The starting design is a 64-residue helical minibinder that lies against the glutathione import ATP-binding protein GsiA.

Target: MSMIKLQDVSVSHRHGYELRTVVHDVSLTIEPGECFGLVGPSGCGKSSLLWVMAGLNPHWQGNMQLAGHQAQPGKDFTGDLRREVQMVFQDPYASLHPRHRLRRTLAEPLKLLKRDNINERIDRGFQHVGLDPALADRYPHQLSGGQRQRVAIVRALLLEPKVLLLDEPTSALDMSVQAEILNLLNELKQRDKLTMILVSHDPDVIDHMCDRAARMAAGRIVS

Starting design: MKYLDFLKKELDEEDFQEFKHQHVSIFRLIEDAEELGNEEYLEEIVEDYDELFEEYLEKLEAQQ

Backbone model:
Amino acid sequence: MSMIKLQDVSVSHRHGYELRTVVHDVSLTIEPGECFGLVGPSGCGKSSLLWVMAGLNPHWQGNMQLAGHQAQPGKDFTGDLRREVQMVFQDPYASLHPRHRLRRTLAEPLKLLKRDNINERIDRGFQHVGLDPALADRYPHQLSGGQRQRVAIVRALLLEPKVLLLDEPTSALDMSVQAEILNLLNELKQRDKLTMILVSHDPDVIDHMCDRAARMAAGRIVS
Amino acid sequence: MKYLDFLKKELDEEDFQEFKHQHVSIFRLIEDAEELGNEEYLEEIVEDYDELFEEYLEKLEAQQ
């Protein structure tokens, strides 16, 4: 049974008053516990596809099933589908409030869903990614880039998703920090039984991280 | 009027997408709060992020 199933998925972006298709007829399946890679040059459509899978762009067509849920074109994801699929962005500030202590930002999704033991969940999340829980009382600018990305990973995992979408998660980090984050993501895949899709322009990252991969060019899967 | 509709009214499409890309978490939280009907928490989220929106508007004006 597939964790992710795309059938003839096309993605569009708004350009002026019209939509332009940037991803064309992508079909793929990803099995539970698998890390699937999409490699290709900047602008090839790989991040655009990932954003659709995250529910961040409603302008798509085709059939998309994620974590056992059917997604609907033209609508943002809600409910269990949104919670089961989480994303780690290239820039951790996409998921961290720059002027709040980290604990406050990380509590947001937990408070919204009225989860209990919020502070304990956050502390365990920090430990889970190899960070001292005391760092939760700091602001993002007081952390290194690698530490900020580890916190962004905590935020993505607090709701215990089945699917983790990785959008160039290490491309803004220097090489030694990049290796640490990739090794962490591999460890988390095993421990949390995550299914992952990783987009990267770097084939070495894909070769290191992914069980299977496809190449993307000009909005299409080409190999 | 939903808060996201207000933002789209204040920004053209390109600027709206840029602001959304910089602060993806606010959009997910707002959408979740609206789905759940949690109006009190929605007001808290909006207040927490209004400063970032005003800062973004100031940056746009300075670039002209």

The binder's second helix sits by the target's Arg14 and Trp51. Its third runs past the target's Leu56, Ala94, Arg82 and Leu112, and its fourth meets the target's His97, Arg99 and Glu108. All structures and binding effects here are computed, not measured, and may be mistaken.

The first trial makes Q17F/H21L in the binder. Gln17 has no steady contact, while His21 rests on the target's Trp51. The pair is predicted to stabilize the complex and becomes the running best. Leu21 keeps that contact, and Phe17 packs on the target's Trp51 and Asn57. Covering the tryptophan with nonpolar side chains probably helps, though the credit is shared.

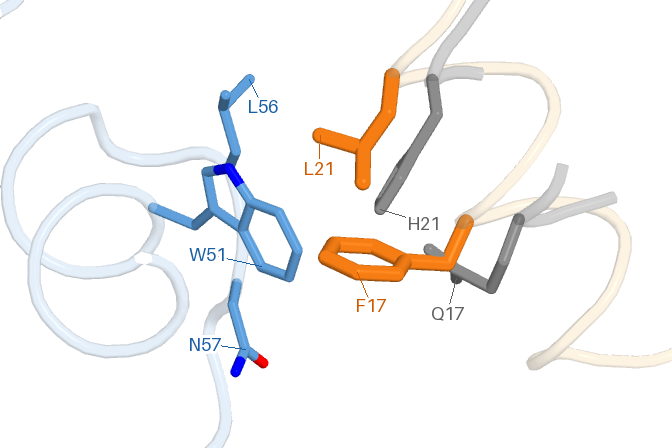
Q17F/H21L near the target's Trp51, Leu56 and Asn57, with old side chains gray, new ones orange and target residues blue. Here and below, any dashes link polar atoms that lie close in one sampled model; some don't hold up in repeat predictions, and the text doesn't count them.

Next comes E14K/D32F. Glu14 hydrogen-bonds to the backbone of the target's Gly16, and Asp32 forms salt bridges with the target's Arg82 and Arg83. The variant ranks worse and is dropped. Lys14 finds no steady partner, and Phe32 packs on the target's Arg82, Leu112 and Leu113, apparently a poor exchange for the polar bonds.

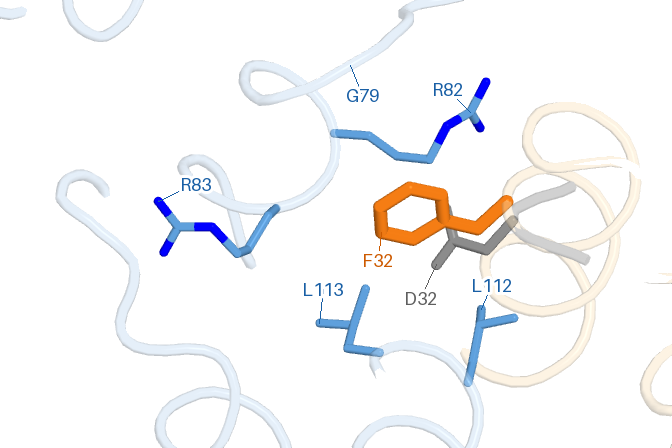
D32F beside the target's Arg82, Arg83, Leu112 and Leu113.

In F17M/E35K/Y41I, Phe17 leaves the target's Trp51, Glu35 its salt bridge with the target's Arg82, and Tyr41 its seat on the target's Glu108 and Leu112. This design is expected to be a much weaker binder. Met17 only grazes the surface, Ile41 reaches just Leu112, and Lys35 pairs with the target's Asp76 but sits near the positive Arg82. Lost ring packing and repulsion could both contribute.

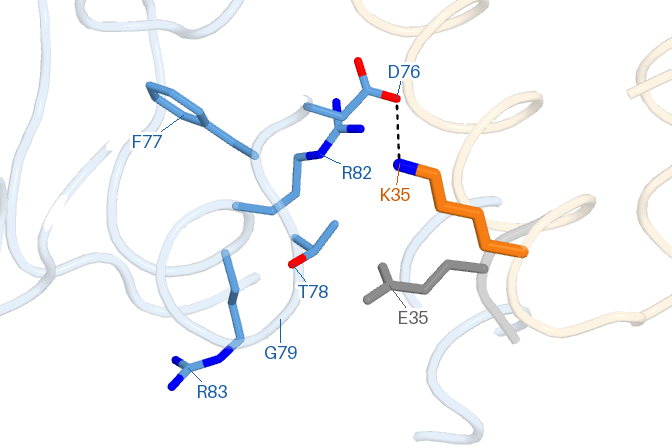
E35K among the target's Asp76, Thr78, Arg82 and Arg83.

The fourth trial is S25G/N38D/Y41F. Ser25 lies against the target's Ala94 and Ser95, loop residue Asn38 touches the target's Leu112, and Tyr41 hydrogen-bonds to the target's Glu108 backbone. The combination is computed to be favorable and is carried forward. Gly25 retains the backbone hydrogen bond to Ala94, Asp38 adds a salt bridge with the target's Lys114, and Phe41 preserves the ring's packing. The new charge pair may explain the gain, and the tyrosine hydroxyl seems dispensable.

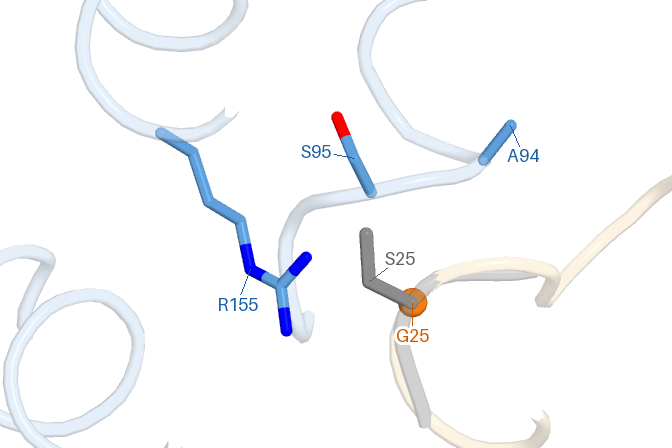
S25G next to the target's Ala94, Ser95 and Arg155.

F17Q/G25S/R28E restores two original residues, at the target's Trp51 and Ala94, and replaces Arg28, which hydrogen-bonds to the backbone of the target's Ala54 and Val85. The variant is predicted to bind more weakly. Glu28 gains a salt bridge with the target's Arg82 and Ser25 again touches the target's Ser95, but Gln17 misses Trp51, a loss that may outweigh both.

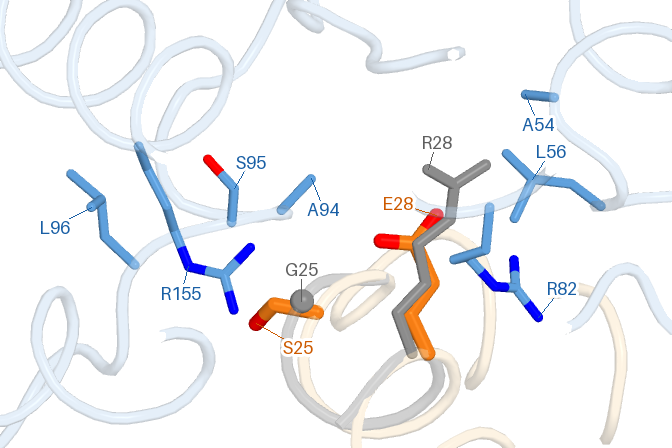
R28E/G25S with the target's Ala54, Arg82, Ala94 and Ser95.

L21H/E35D/F41I alters Leu21 on the target's Trp51, Glu35 by the target's Thr78, Arg82 and Arg83, and Phe41 on the target's Glu108 and Leu112. It ranks far worse. His21 still meets Trp51, but the shorter Asp35 keeps only Arg82, and Ile41 trades Glu108 for the target's Lys111. Reach and shape may matter even when charge or hydrophobicity is conserved.

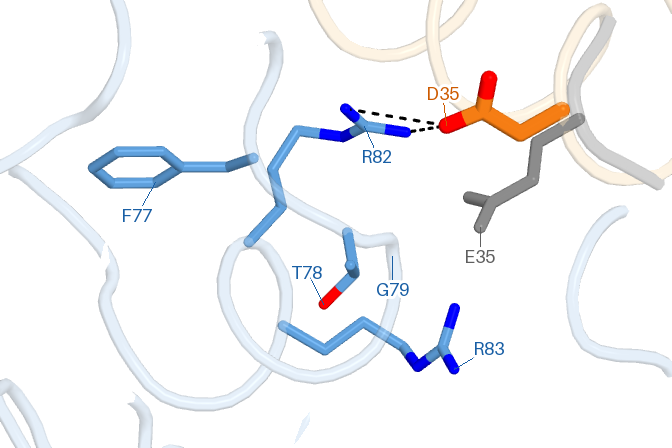
E35D near the target's Thr78, Gly79, Arg82 and Arg83.

The seventh trial, L21H/E31F, again changes the leucine on the target's Trp51, along with Glu31, which touches the target's Arg82 and lies near the like-charged Asp76. It is predicted to destabilize the complex greatly. Phe31 makes little contact, and although His21 stays on Trp51, the binder's Phe17 loses it. Both trials with L21H fare badly, suggesting that leucine suits this patch, though neither isolates it.

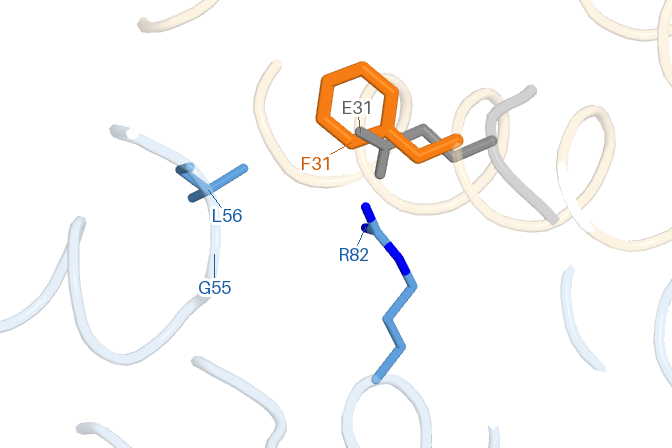
E31F beside the target's Gly55, Leu56 and Arg82.

F17D/L29M/D48E replaces Phe17 on the target's Trp51, Leu29 on the target's Glu108 and Pro109, and Asp48, which pairs with the target's Arg104. The result is computed to be strongly unfavorable, and the pose shifts. On the target, Asp17 now bonds to His59, Met29 lies on Ser95 and Leu96, and Glu48 pairs with Arg99. The binder's Val24 and Gly25 lose their backbone bonds to the target's Ala94, which the new contacts apparently cannot replace.

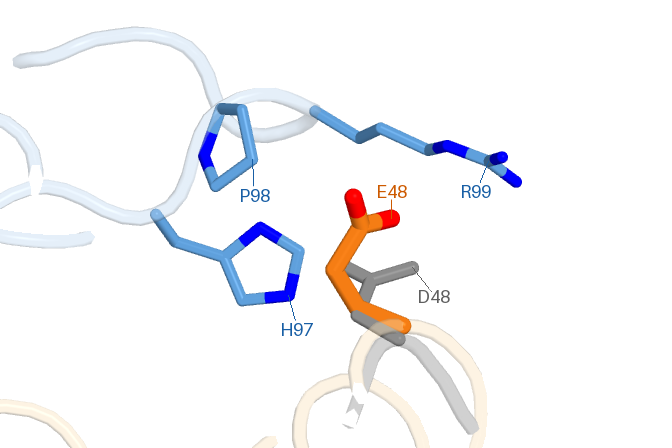
D48E with the target's His97, Pro98 and Arg99, the old binder laid onto the new pose.

E31D/F41K/E55R shortens Glu31 near the target's Asp76, removes Phe41 from the target's Glu108 and Leu112, and reverses the charge of Glu55, a partner of the target's Arg99. The design ranks far worse, with no reliable placement from which to read contacts. Losing the ring and setting arginine near arginine are plausible causes.

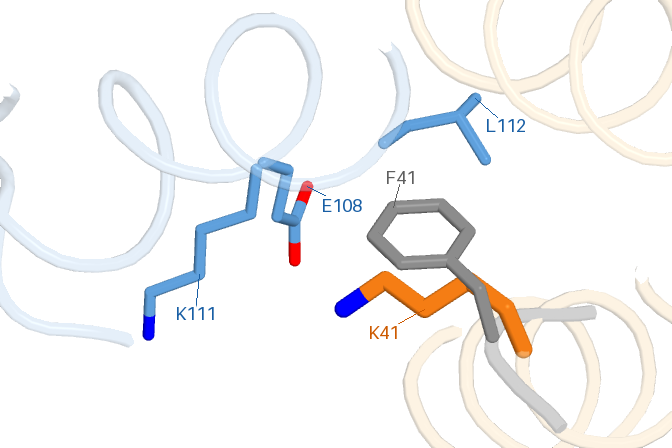
F41K with the target's Glu108, Lys111 and Leu112.

R28A/F41V trims both Arg28, bonded to the target's backbone at Ala54 and Val85, and Phe41, seated on the target's Glu108 and Leu112. Much weaker binding is predicted. Ala28 scarcely reaches the target's Arg82, Val41 keeps only Leu112, and the binder's Asp38 loses its salt bridge. The small side chains probably leave gaps.

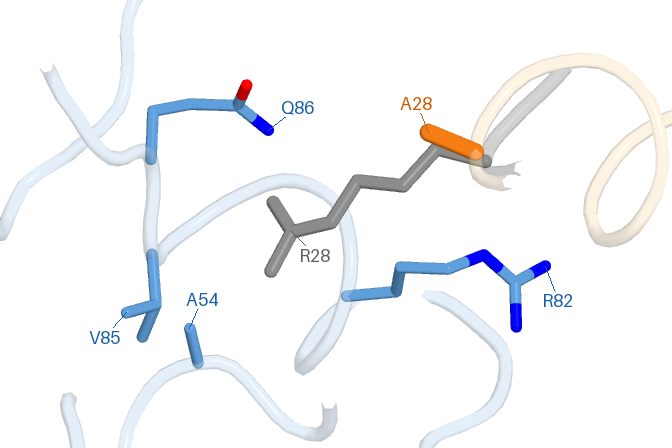
R28A near the target's Ala54, Arg82, Val85 and Gln86.

R28E/A33L/F41Y revisits the same Arg28 and Phe41 contacts and enlarges Ala33, which touches the target's Leu112. It ranks about the same, so the running best stands. Glu28 makes only glancing contact and Leu33 nothing steady, while Tyr41 packs on and hydrogen-bonds to the target's Glu108. Arg28's backbone bonds thus look expendable, and either ring seems acceptable at 41.

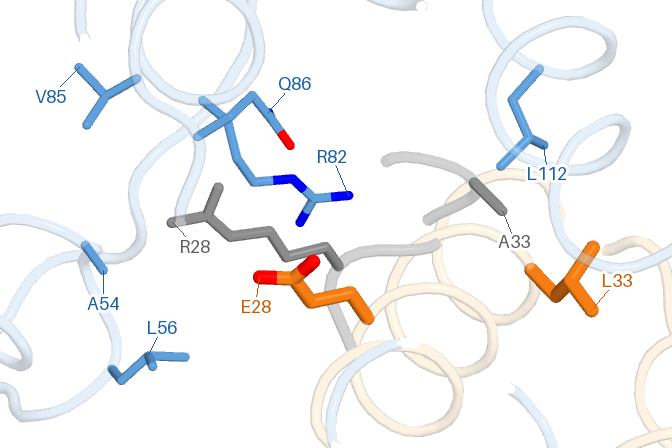
R28E/A33L with the target's Ala54, Leu56, Arg82 and Leu112.

The twelfth trial is E14M/L36A/E51F. On the target, Glu14 contacts Arg14 and His15, Leu36 packs on Leu112, and Glu51 pairs with Arg99. The variant is expected to be a far weaker binder, and its position is too uncertain to assign contacts. Giving up interactions along three helices at once may be the cause.

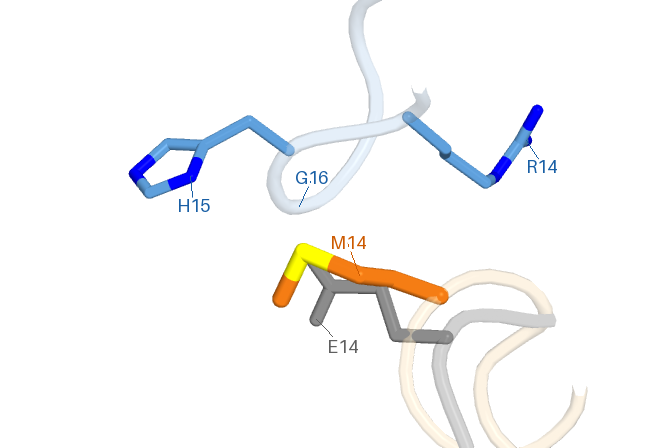
E14M with the target's Arg14, His15 and Gly16.

I26D/R28Q/E31H changes Ile26, which has no steady contact, Arg28, which rests on the target's Arg82, and Glu31, near the target's Asp76. This variant is predicted to bind more tightly and becomes the running best. His31 packs on and hydrogen-bonds to Asp76, neutral Gln28 stays on Arg82, and the binder's Phe27 now reaches the target's Leu56. Relieving like-charge encounters probably helps, although Asp26 creates one with the target's Glu108, so the contacts suggest no benefit from that mutation.

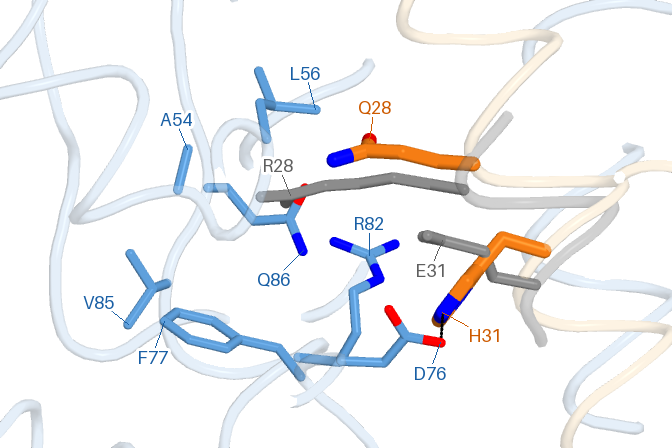
R28Q/E31H among the target's Leu56, Asp76 and Arg82.

D26I/H31E/F41I reverts Asp26, near the target's Glu108, and His31, bonded to the target's Asp76, while replacing Phe41 on the target's Glu108 and Leu112. The change is computed to be unfavorable. Ile26 gains the target's His97, but Glu31 again faces Asp76 and Ile41 touches only Leu112. Renewed repulsion and reduced packing are likely contributors.

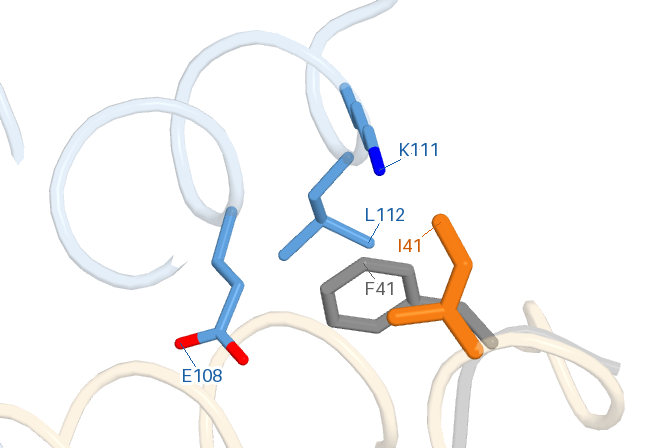
F41I beside the target's Glu108, Lys111 and Leu112.

In E13M/K20L/L52I, the old residues all engage the target: Glu13 bonds to Arg14 and His59, Lys20 to the Leu56 backbone, and Leu52 packs on His97 and Pro98. The variant ranks far worse and yields no trustworthy pose. Methionine and leucine side chains cannot make those polar bonds, which may be why.

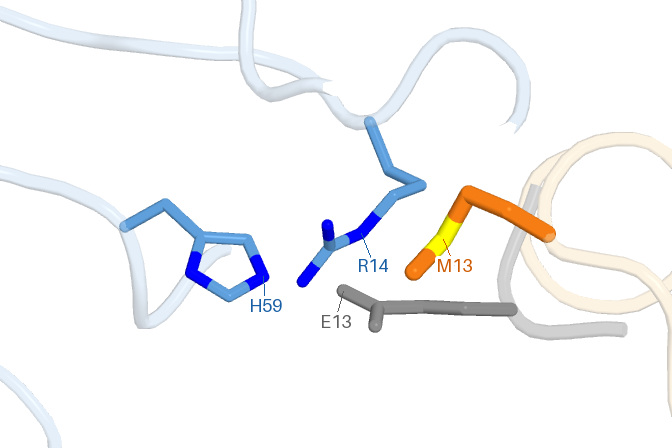
E13M with the target's Arg14 and His59, the variant laid onto the earlier design's pose.

The overall best is the design from the thirteenth trial, carrying Q17F/H21L/S25G/I26D/R28Q/E31H/N38D/Y41F. It ranks far better than the start, and its interface is predicted with confidence.

Final design: MKYLDFLKKELDEEDFFEFKLQHVGDFQLIHDAEELGDEEFLEEIVEDYDELFEEYLEKLEAQQ

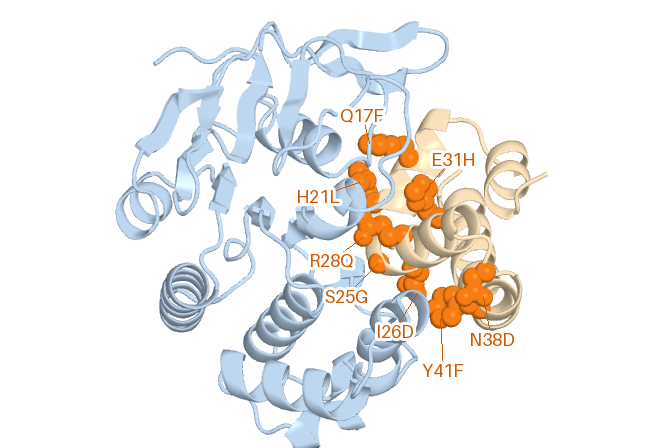
The whole final complex, with the target pale blue, the binder pale orange and side chains that differ from the start as orange spheres.

The predictions favor a binder that covers the target's Trp51 with Phe17 and Leu21 and sets an aromatic ring at 41 against the target's Glu108 and Leu112, with Leu29 and Leu36 packed nearby. Between these patches, Val24 and Gly25 hold backbone hydrogen bonds to the target's Ala94. Neutral polar Gln28 and His31 appear to suit the mixed charges of the target's Arg82 and Asp76. Acidic binder residues meet the target's basic ones: Glu13 with Arg14, Asp32 with Arg82, Asp38 with Lys114, Asp48 with Arg104, and Glu51 and Glu55 with Arg99. The predictions argue against losing the ring at 17 or 41, and against replacing these acids, or Lys20, with nonpolar or oppositely charged side chains. Because the mutations always come in groups, each single-position preference remains an inference.